# An antibody Fv on an ArnR1-like winged helix-turn-helix domain

The binder covers a helical face and a neighbouring hairpin on an ArnR1-like winged helix-turn-helix domain-containing protein from Caldisphaera. The surface mixes charged side chains with exposed tyrosine, methionine and leucine.

Target: MVILVEQKKNRSRVKIYLDILETIEKEDKARLTRIMYNANIPYDRLLKYIDELKQKEIINEINDGDNRYYILTNKGKEFVKELKKIDSFLRGFGLSL

Starting Fv: VH: QVQLVQSGAEVKKPGSSVKVSCKASGYTSDDYFMHWVRQAPGQGLEWMGWIIFEYGNIQYNEKFKGRVTITADKSTSTAYMELSSLRSEDTAVYYCARDGDLRSYWGQGTTVTVSS VL: DIQMTQSPSSLSASVGDRVTITCKASQNIGNYLAWYQQKPGKAPKSLISSGSYLQSGVPSRFSGSGSGTDFTLTISSLQPEDFATYFCQQFYHDPLTFGQGTKVEIK

Folding the sequences together gives this model.
Amino acid sequence: MVILVEQKKNRSRVKIYLDILETIEKEDKARLTRIMYNANIPYDRLLKYIDELKQKEIINEINDGDNRYYILTNKGKEFVKELKKIDSFLRGFGLSL
Amino acid sequence: QVQLVQSGAEVKKPGSSVKVSCKASGYTSDDYFMHWVRQAPGQGLEWMGWIIFEYGNIQYNEKFKGRVTITADKSTSTAYMELSSLRSEDTAVYYCARDGDLRSYWGQGTTVTVSS
Amino acid sequence: DIQMTQSPSSLSASVGDRVTITCKASQNIGNYLAWYQQKPGKAPKSLISSGSYLQSGVPSRFSGSGSGTDFTLTISSLQPEDFATYFCQQFYHDPLTFGQGTKVEIK
């Protein structure tokens, strides 16, 4: 069976942040292309979210030769932890982020 | 070290299609953007779209919506750009460019001439 | 679409001169700007990425500065081999767009 990448439905800004950050968490460090694929976010919107998360000190960027990677800060790890708790709590009421 | 080699020049009639290839060599990483950019004679550069080799994600410039198709074959490290319903204003040099976030590498260009 | 406007469109300068080329974006693009050099009959060559990151193999007389909407490419001491057309390019927002180019002629 061929798995097609479908356009994601409208997500809250917080849900989009969580999708991005969970990708970075799973990979330990992540390329922009990997985040874009896994979180299914258009390029230009992803750049905006990345800049916001950097400004909030939730992620850092590291450069290695021709490549740029994003990593979670300690603050970012706590942010993801708390967002996952809130998401789980909301799902208990049939709500979502 | 990264090298992009494009297919040869083409002469086409209006209403036909052209498919340009771009073969990458040097490194085997597929996790990069491959852009297509064109330059009409005496003009600036115009972005046509990109594909991510590894994942197949594609973005097109809306100006070319419906006429451009970008594909990639990971097994041969080759990207393709096909432009259909050609017009005289599509006469240009077509470039592929590999973007690894902090640096880009460009192919030598493929001249496409559209004439009656 | 984000318009990229370069100034000047062309210039003539002597070997050893300091040359500056400006690029203005129609909206804030952070530091998502690259500079390219193109010689006649050749593909563009990457000079600077992310506003100020000098590419490997590019002479140190080239530098980039700026962020937001206003960017500058500087050649601190112009050399004969710097005869070329220079382009800026934003990669912040689709469609990716280029400046119209600045032709640098050596006198």
């Amino acid at each position: 069976m061929v798995i097609l990448v479908e356009q994601k439905k409208n997500r809250s800004r917080v849900k989009i942040y969580l999708d991005i950050l969970e990708t970075i968490e799973k990979e330990d460090k992540a390329r922009l292309t990997r985040i874009m694929y896994n979180a299914n976010i258009p390029y230009d919107r992803l750049l905006k979210y990345i800049d916001e998360l950097k400004q909030k000190e939730i992620i850092n960027e590291i450069n290695d030769g021709d490549n740029r990677y994003y990593i979670l800060t300690n603050k970012g790890k706590e942010f993801v932890k708390e967002l996952k708790k809130i998401d789980s709590f909301l799902r208990g009421f049939g709500l979502s982020l | 070290q990264v090298q992009l080699v494009q297919s040869g020049a083409e002469v086409k009639k209006p209403g036909s299609s052209v498919k340009v290839s771009c073969k990458a060599s040097g490194y085997t990483s597929d996790d990069y953007f491959m852009h297509w950019v064109r330059q009409a004679p005496g003009q600036g550069l115009e972005w046509m779209g990109w594909i991510i080799f590894e994942y197949g994600n594609i973005q097109y410039n809306e100006k070319f919506k419906g006429r451009v198709t970008i594909t990639a074959d990971k097994s041969t490290s080759t990207a393709y750009m096909e432009l259909s319903s050609l017009r005289s204003e599509d006469t240009a040099v077509y470039y592929c460019a590999r973007d690894g976030d902090l640096r880009s590498y460009w192919g030598q260009g493929t001249t496409v001439t559209v004439s009656s | 679409d984000i318009q990229m406007t370069q100034s000047p469109s062309s210039l003539s300068a002597s070997v050893g001169d300091r040359v500056t080329i400006t690029c203005k974006a129609s909206q804030n693009i952070g530091n998502y700007l690259a500079w390219y050099q193109q010689k006649p009959g050749k593909a563009p060559k990457s000079l600077i990425s992310s506003g100020s990151y000098l590419q490997s193999g590019v002479p140190s007389r080239f530098s980039g500065s700026g962020s937001g909407t206003d960017f500058t490419l500087t050649i601190s001491s112009l050399q004969p081999e710097d005869f070329a057309t220079y382009f800026c390019q934003q990669f912040y927002h689709d469609p990716l767009t280029f400046g119209q180019g600045t032709k640098v002629e050596i006198k």

Numbering runs sequentially along each chain, without an antibody numbering scheme. Every structure and effect described here is computed rather than measured. Each mutant is built from and compared with the reference, the best design so far.

## The hairpin

Heavy-chain Leu102 in CDR-H3 rests against target Asn63, Asp66, Asn67 and Arg68, with a backbone hydrogen bond to Asp66. What does L102Q do?

It is predicted to impair binding. The mutant has no reliable pose, but a nonpolar side chain may fit better against the hairpin's backbone and side-chain carbons.

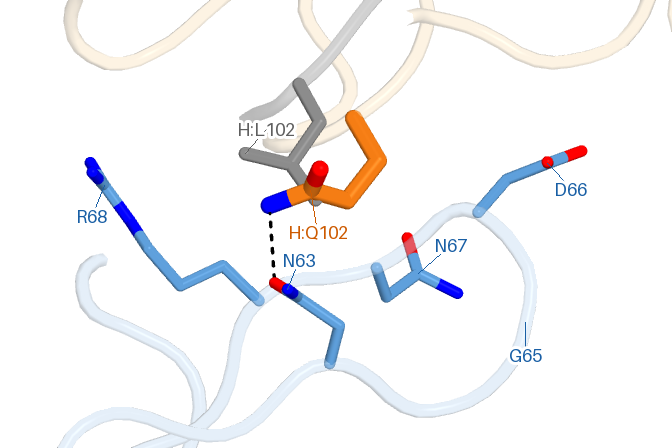
Heavy-chain L102Q beside target Asn63 and Asp66 to Arg68, with the old side chain gray, the new one orange and target residues blue. Here and below, any dashes link polar atoms that lie close in one sampled model; the discussion ignores those that don't recur across predictions.

Heavy-chain Asp101 forms a salt bridge with target Arg31 and touches Arg68. How does D101Y fare?

The complex is predicted to be greatly destabilized, and its geometry is uncertain. Tyrosine probably costs a useful negative charge between two arginines while adding bulk.

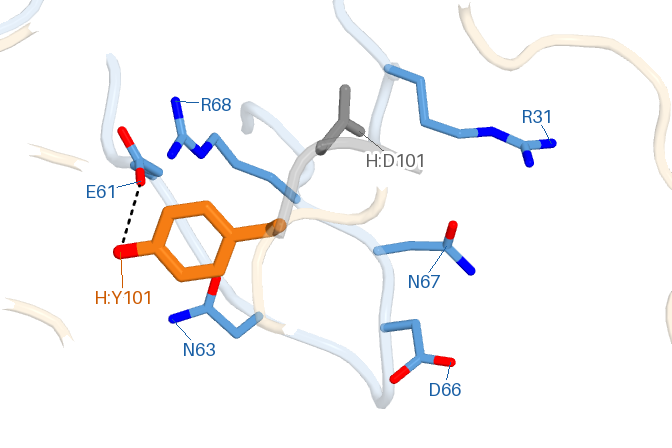
Heavy-chain D101Y near target Arg31 and Arg68.

## The helical face

The backbone of light-chain Phe91 in CDR-L3 hydrogen-bonds to target Tyr43. What follows from F91D?

Binding is predicted to be severely impaired, with no dependable pose. A backbone contact alone does not explain this; the ring may support the loop's shape.

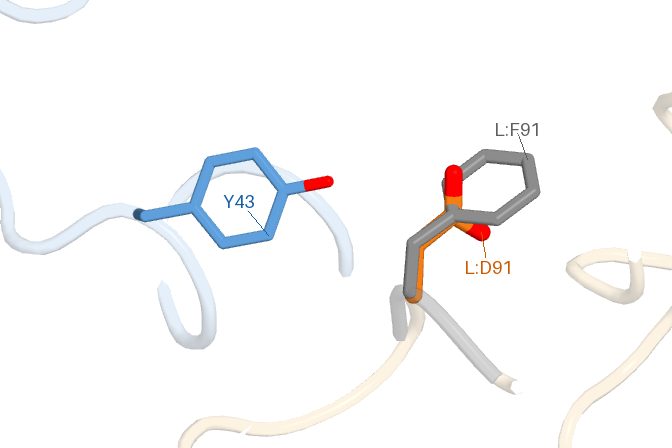
Light-chain F91D near target Tyr43, overlaid on the reference pose.

Heavy-chain Ile52 lies against target Thr33 and Met36, while heavy-chain Gly100 grazes Arg31, Asp66 and Asn67. What about I52L+G100P?

The pair is predicted to destabilize the complex sharply and cannot be placed with confidence. Altered branching or a proline-constrained loop could be responsible.

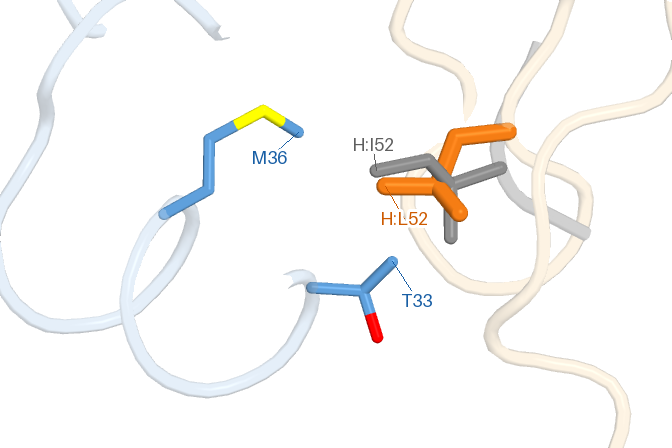
Heavy-chain I52L beside target Thr33 and Met36.

Heavy-chain Phe33 covers target Thr33, Met36 and Tyr43, and heavy-chain Asp101 pairs with Arg31. What is the effect of F33L+D101E?

This mutant is predicted to impair binding, and its contacts are uncertain. The charge survives, so the lost ring or the longer acid may be the cause.

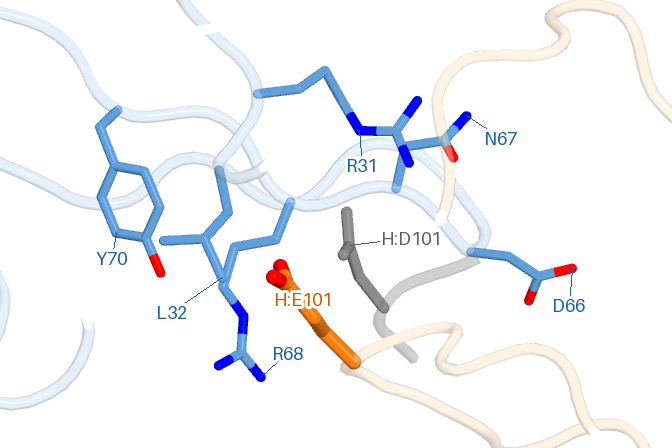
Heavy-chain D101E near target Arg31 and Arg68.

Heavy-chain Tyr55 in CDR-H2 lies across target Thr33, Arg34 and Tyr37; light-chain Leu96 only brushes Tyr43. How does heavy-chain Y55G + light-chain L96G compare?

Marked destabilization is predicted, without a trustworthy pose. Removing both side chains probably sacrifices packing, though their shares cannot be separated.

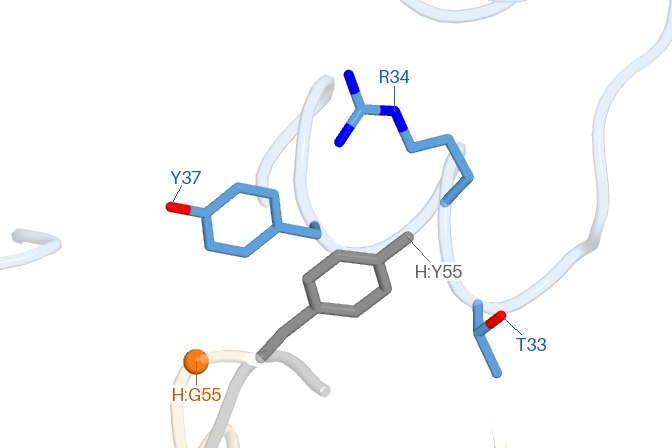
Heavy-chain Y55G by target Thr33, Arg34 and Tyr37, overlaid on the reference pose.

Light-chain Tyr92 skims target Tyr43, Asp44, Leu47, Lys48 and Asp51, and light-chain Leu96 skims Tyr43. What happens with Y92R+L96F?

Binding is predicted to improve greatly, and both substitutions enter the reference. Arg92 hydrogen-bonds to the Asp44 backbone and lies along Leu47, while Phe96 packs against Tyr43. Two glancing contacts become substantial, apparently outweighing the lost contacts of light-chain His93 with Asp44 and heavy-chain Asp101 with Arg68. Neither substitution can be credited alone.

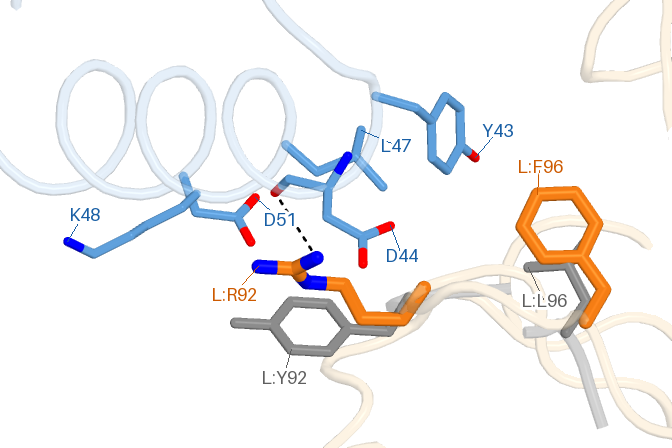
Light-chain Y92R+L96F by target Tyr43, Asp44, Leu47 and Asp51.

## Across the hairpin and helices

Heavy-chain Leu102 holds its hairpin contacts, now including target Gly65, while light-chain Tyr53 grazes Glu61, Asn63 and Arg68. What does heavy-chain L102I + light-chain Y53I change?

Predicted binding is essentially unchanged, so the reference stays. Ile102 touches the same residues, although the backbone hydrogen bond disappears, and Ile53 just reaches Asn63. Together with L102Q, this suggests that nonpolar bulk suits position 102.

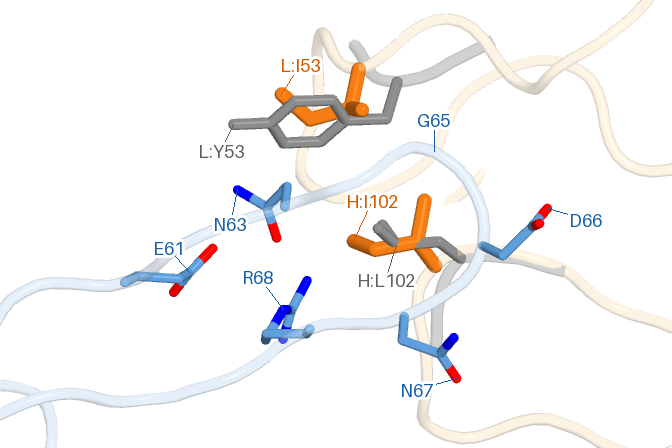
Heavy-chain L102I + light-chain Y53I near target Asn63, Asp66 and Arg68.

Heavy-chain Tyr55 now hydrogen-bonds to target Arg34 besides covering Thr33, Arg34 and Tyr37. What does Y55S do?

It is predicted to impair binding severely. Serine touches only Tyr37, and heavy-chain Asp101 loses its salt bridge to Arg31. A hydroxyl apparently cannot replace a ring that spans the helix surface.

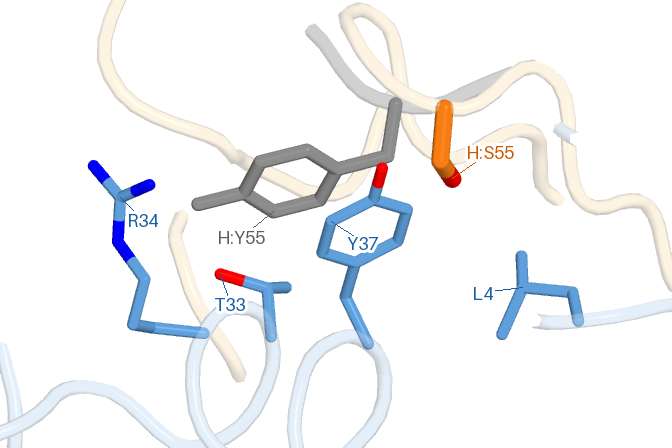
Heavy-chain Y55S beside target Thr33, Arg34 and Tyr37.

Heavy-chain Ile52 contacts target Thr33 and Met36; light-chain Arg92 contacts Asp44 and Leu47. How does heavy-chain I52A + light-chain R92N fare?

The complex is predicted to be strongly destabilized, and no reliable pose emerges. Both side chains shorten, so either might fall short of its partners.

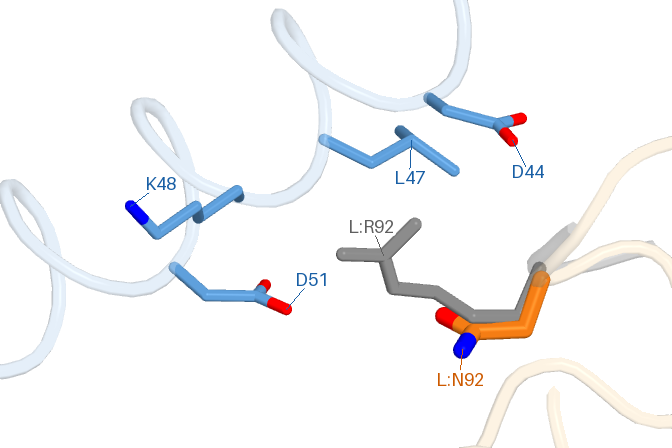
Light-chain R92N near target Asp44, Leu47 and Asp51, overlaid on the reference pose.

## The rim of the interface

Light-chain Asp94 hydrogen-bonds through its backbone to target Asp44. What is the effect of D94T?

This substitution is predicted to stabilize the complex and joins the reference. Threonine keeps the backbone bond and adds a side-chain hydrogen bond and packing with Asp44, while light-chain Arg92 gains a salt bridge to Asp51. Replacing an acid beside another acid probably also relieves repulsion.

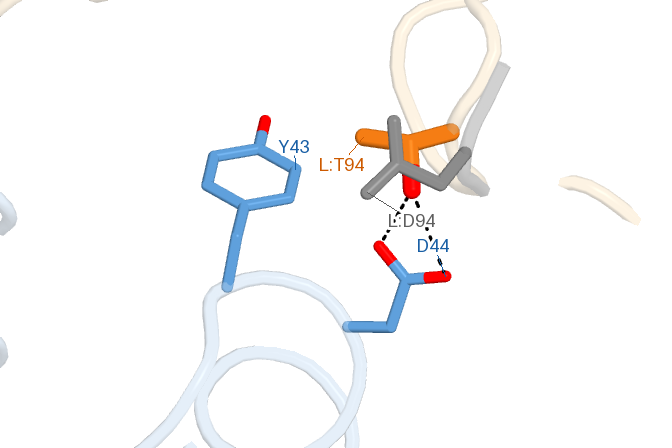
Light-chain D94T beside target Tyr43 and Asp44.

Heavy-chain Tyr32 in CDR-H1 leans on target Arg31 and hydrogen-bonds to it and to Asn67. What comes of Y32I?

Little changes in predicted binding, and the reference is retained. Isoleucine hardly reaches Arg31, but heavy-chain Asp31 now packs there and heavy-chain Tyr105 hydrogen-bonds to Asp66. These contacts may compensate, or the tyrosine's bonds may contribute little.

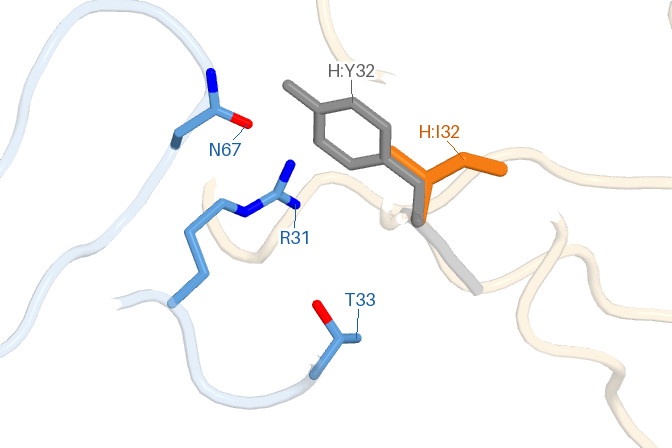
Heavy-chain Y32I near target Arg31, Thr33 and Asn67.

Light-chain Tyr32 in CDR-L1 packs against target Leu47 and Asp51 and hydrogen-bonds to Asp51. What about Y32E here?

A large impairment of binding is predicted. Glutamate forms a salt bridge with Arg68 but abandons the tyrosine's contacts, and hydrogen bonds from light-chain Ser50 to Arg68 and Arg92 to Asp44 vanish. The new charge pair seems poor compensation for uncovering Leu47 and placing an acid near Asp51.

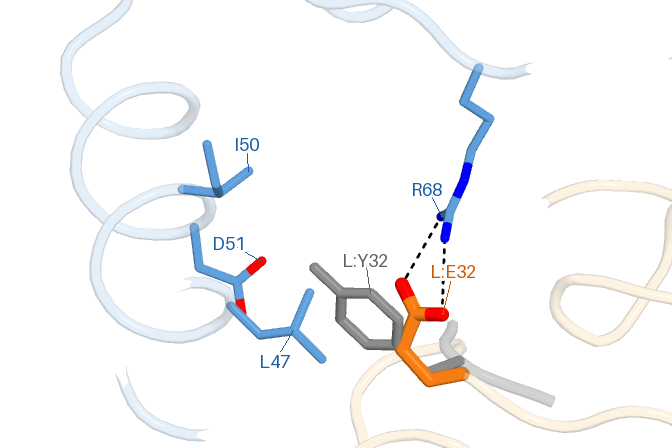
Light-chain Y32E among target Leu47, Asp51 and Arg68.

Light-chain Ser50 in CDR-L2 hydrogen-bonds to target Arg68. What does S50T do?

The predicted stability is about the same, so serine stays. Threonine preserves the bond and adds packing against Arg68, suggesting that its methyl group fits but offers little.

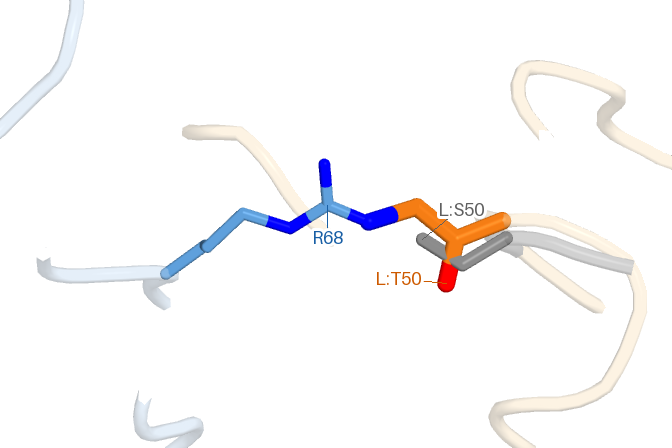
Light-chain S50T beside target Arg68.

Heavy-chain Tyr55 spans target Thr33, Arg34 and Tyr37, while light-chain Arg92 engages Asp44, Leu47 and Asp51. How does heavy-chain Y55T + light-chain R92W compare?

It is predicted to destabilize the complex heavily, leaving the pose uncertain. Given Y55S, losing the tyrosine could suffice, although tryptophan also forfeits the salt bridge to Asp51.

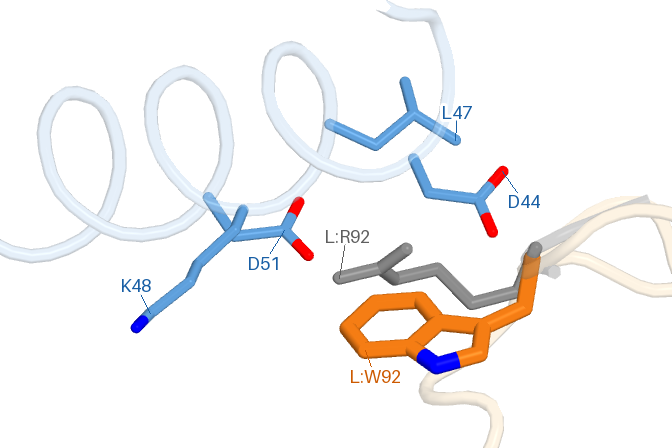
Light-chain R92W near target Asp44, Leu47 and Asp51, overlaid on the reference pose.

Heavy-chain Asn57 in CDR-H2 makes only slight contact with target Met36 and Tyr37. What follows from N57I?

It is predicted to improve binding and is carried forward. Isoleucine packs against Tyr37, probably suiting the ring better than an amide does. Heavy-chain Tyr105 also gains contacts with Asp66, while heavy-chain Asp31 and Tyr55 each lose a hydrogen bond.

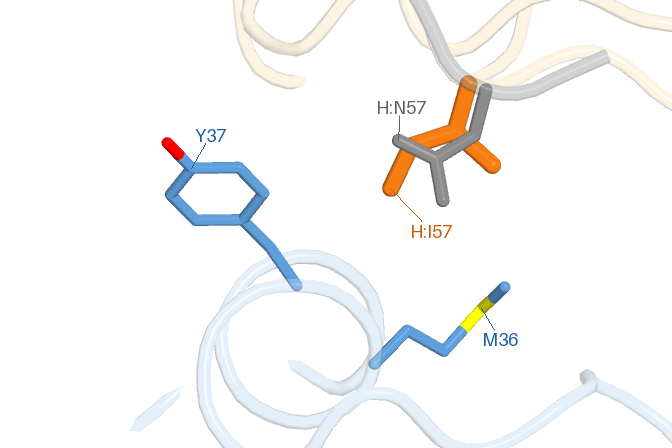
Heavy-chain N57I beside target Met36 and Tyr37.

## The whole interface

The best design carries heavy-chain N57I and light-chain Y92R+D94T+L96F. It is predicted to bind far better than the start, with a confidently modelled interface.

Final Fv: VH: QVQLVQSGAEVKKPGSSVKVSCKASGYTSDDYFMHWVRQAPGQGLEWMGWIIFEYGIIQYNEKFKGRVTITADKSTSTAYMELSSLRSEDTAVYYCARDGDLRSYWGQGTTVTVSS VL: DIQMTQSPSSLSASVGDRVTITCKASQNIGNYLAWYQQKPGKAPKSLISSGSYLQSGVPSRFSGSGSGTDFTLTISSLQPEDFATYFCQQFRHTPFTFGQGTKVEIK

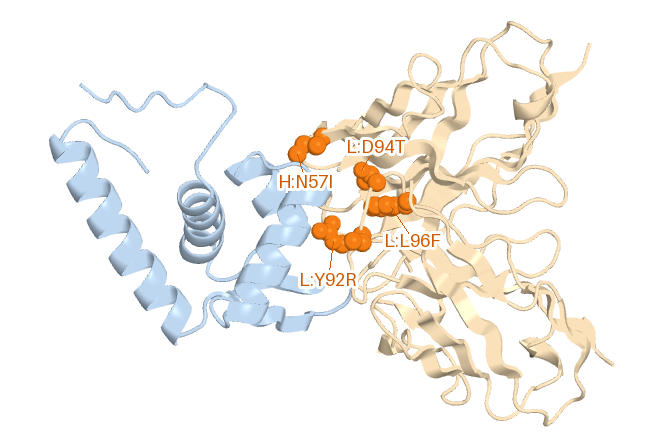
The final complex, with the target pale blue, the binder pale orange and side chains differing from the start as orange spheres.

The predictions favor aromatic and aliphatic cover over target Thr33, Met36, Tyr37 and Tyr43, supplied by heavy-chain Phe33, Trp50, Ile52, Tyr55 and Ile57 and light-chain Phe96. Light-chain Phe91 appears to need retaining too. Along target Asp44, Leu47 and Asp51, they favor light-chain Tyr32, the long, positive Arg92 and the neutral, hydrogen-bonding Thr94. Target Arg31 suits an aspartate at heavy-chain 101, the hairpin a branched nonpolar residue at heavy-chain 102, and Arg68 a small hydroxyl side chain at light-chain 50.

The predictions argue against shrinking heavy-chain Tyr55, putting acids at light-chain 32, 91 or 94, and trading established packing for an isolated salt bridge.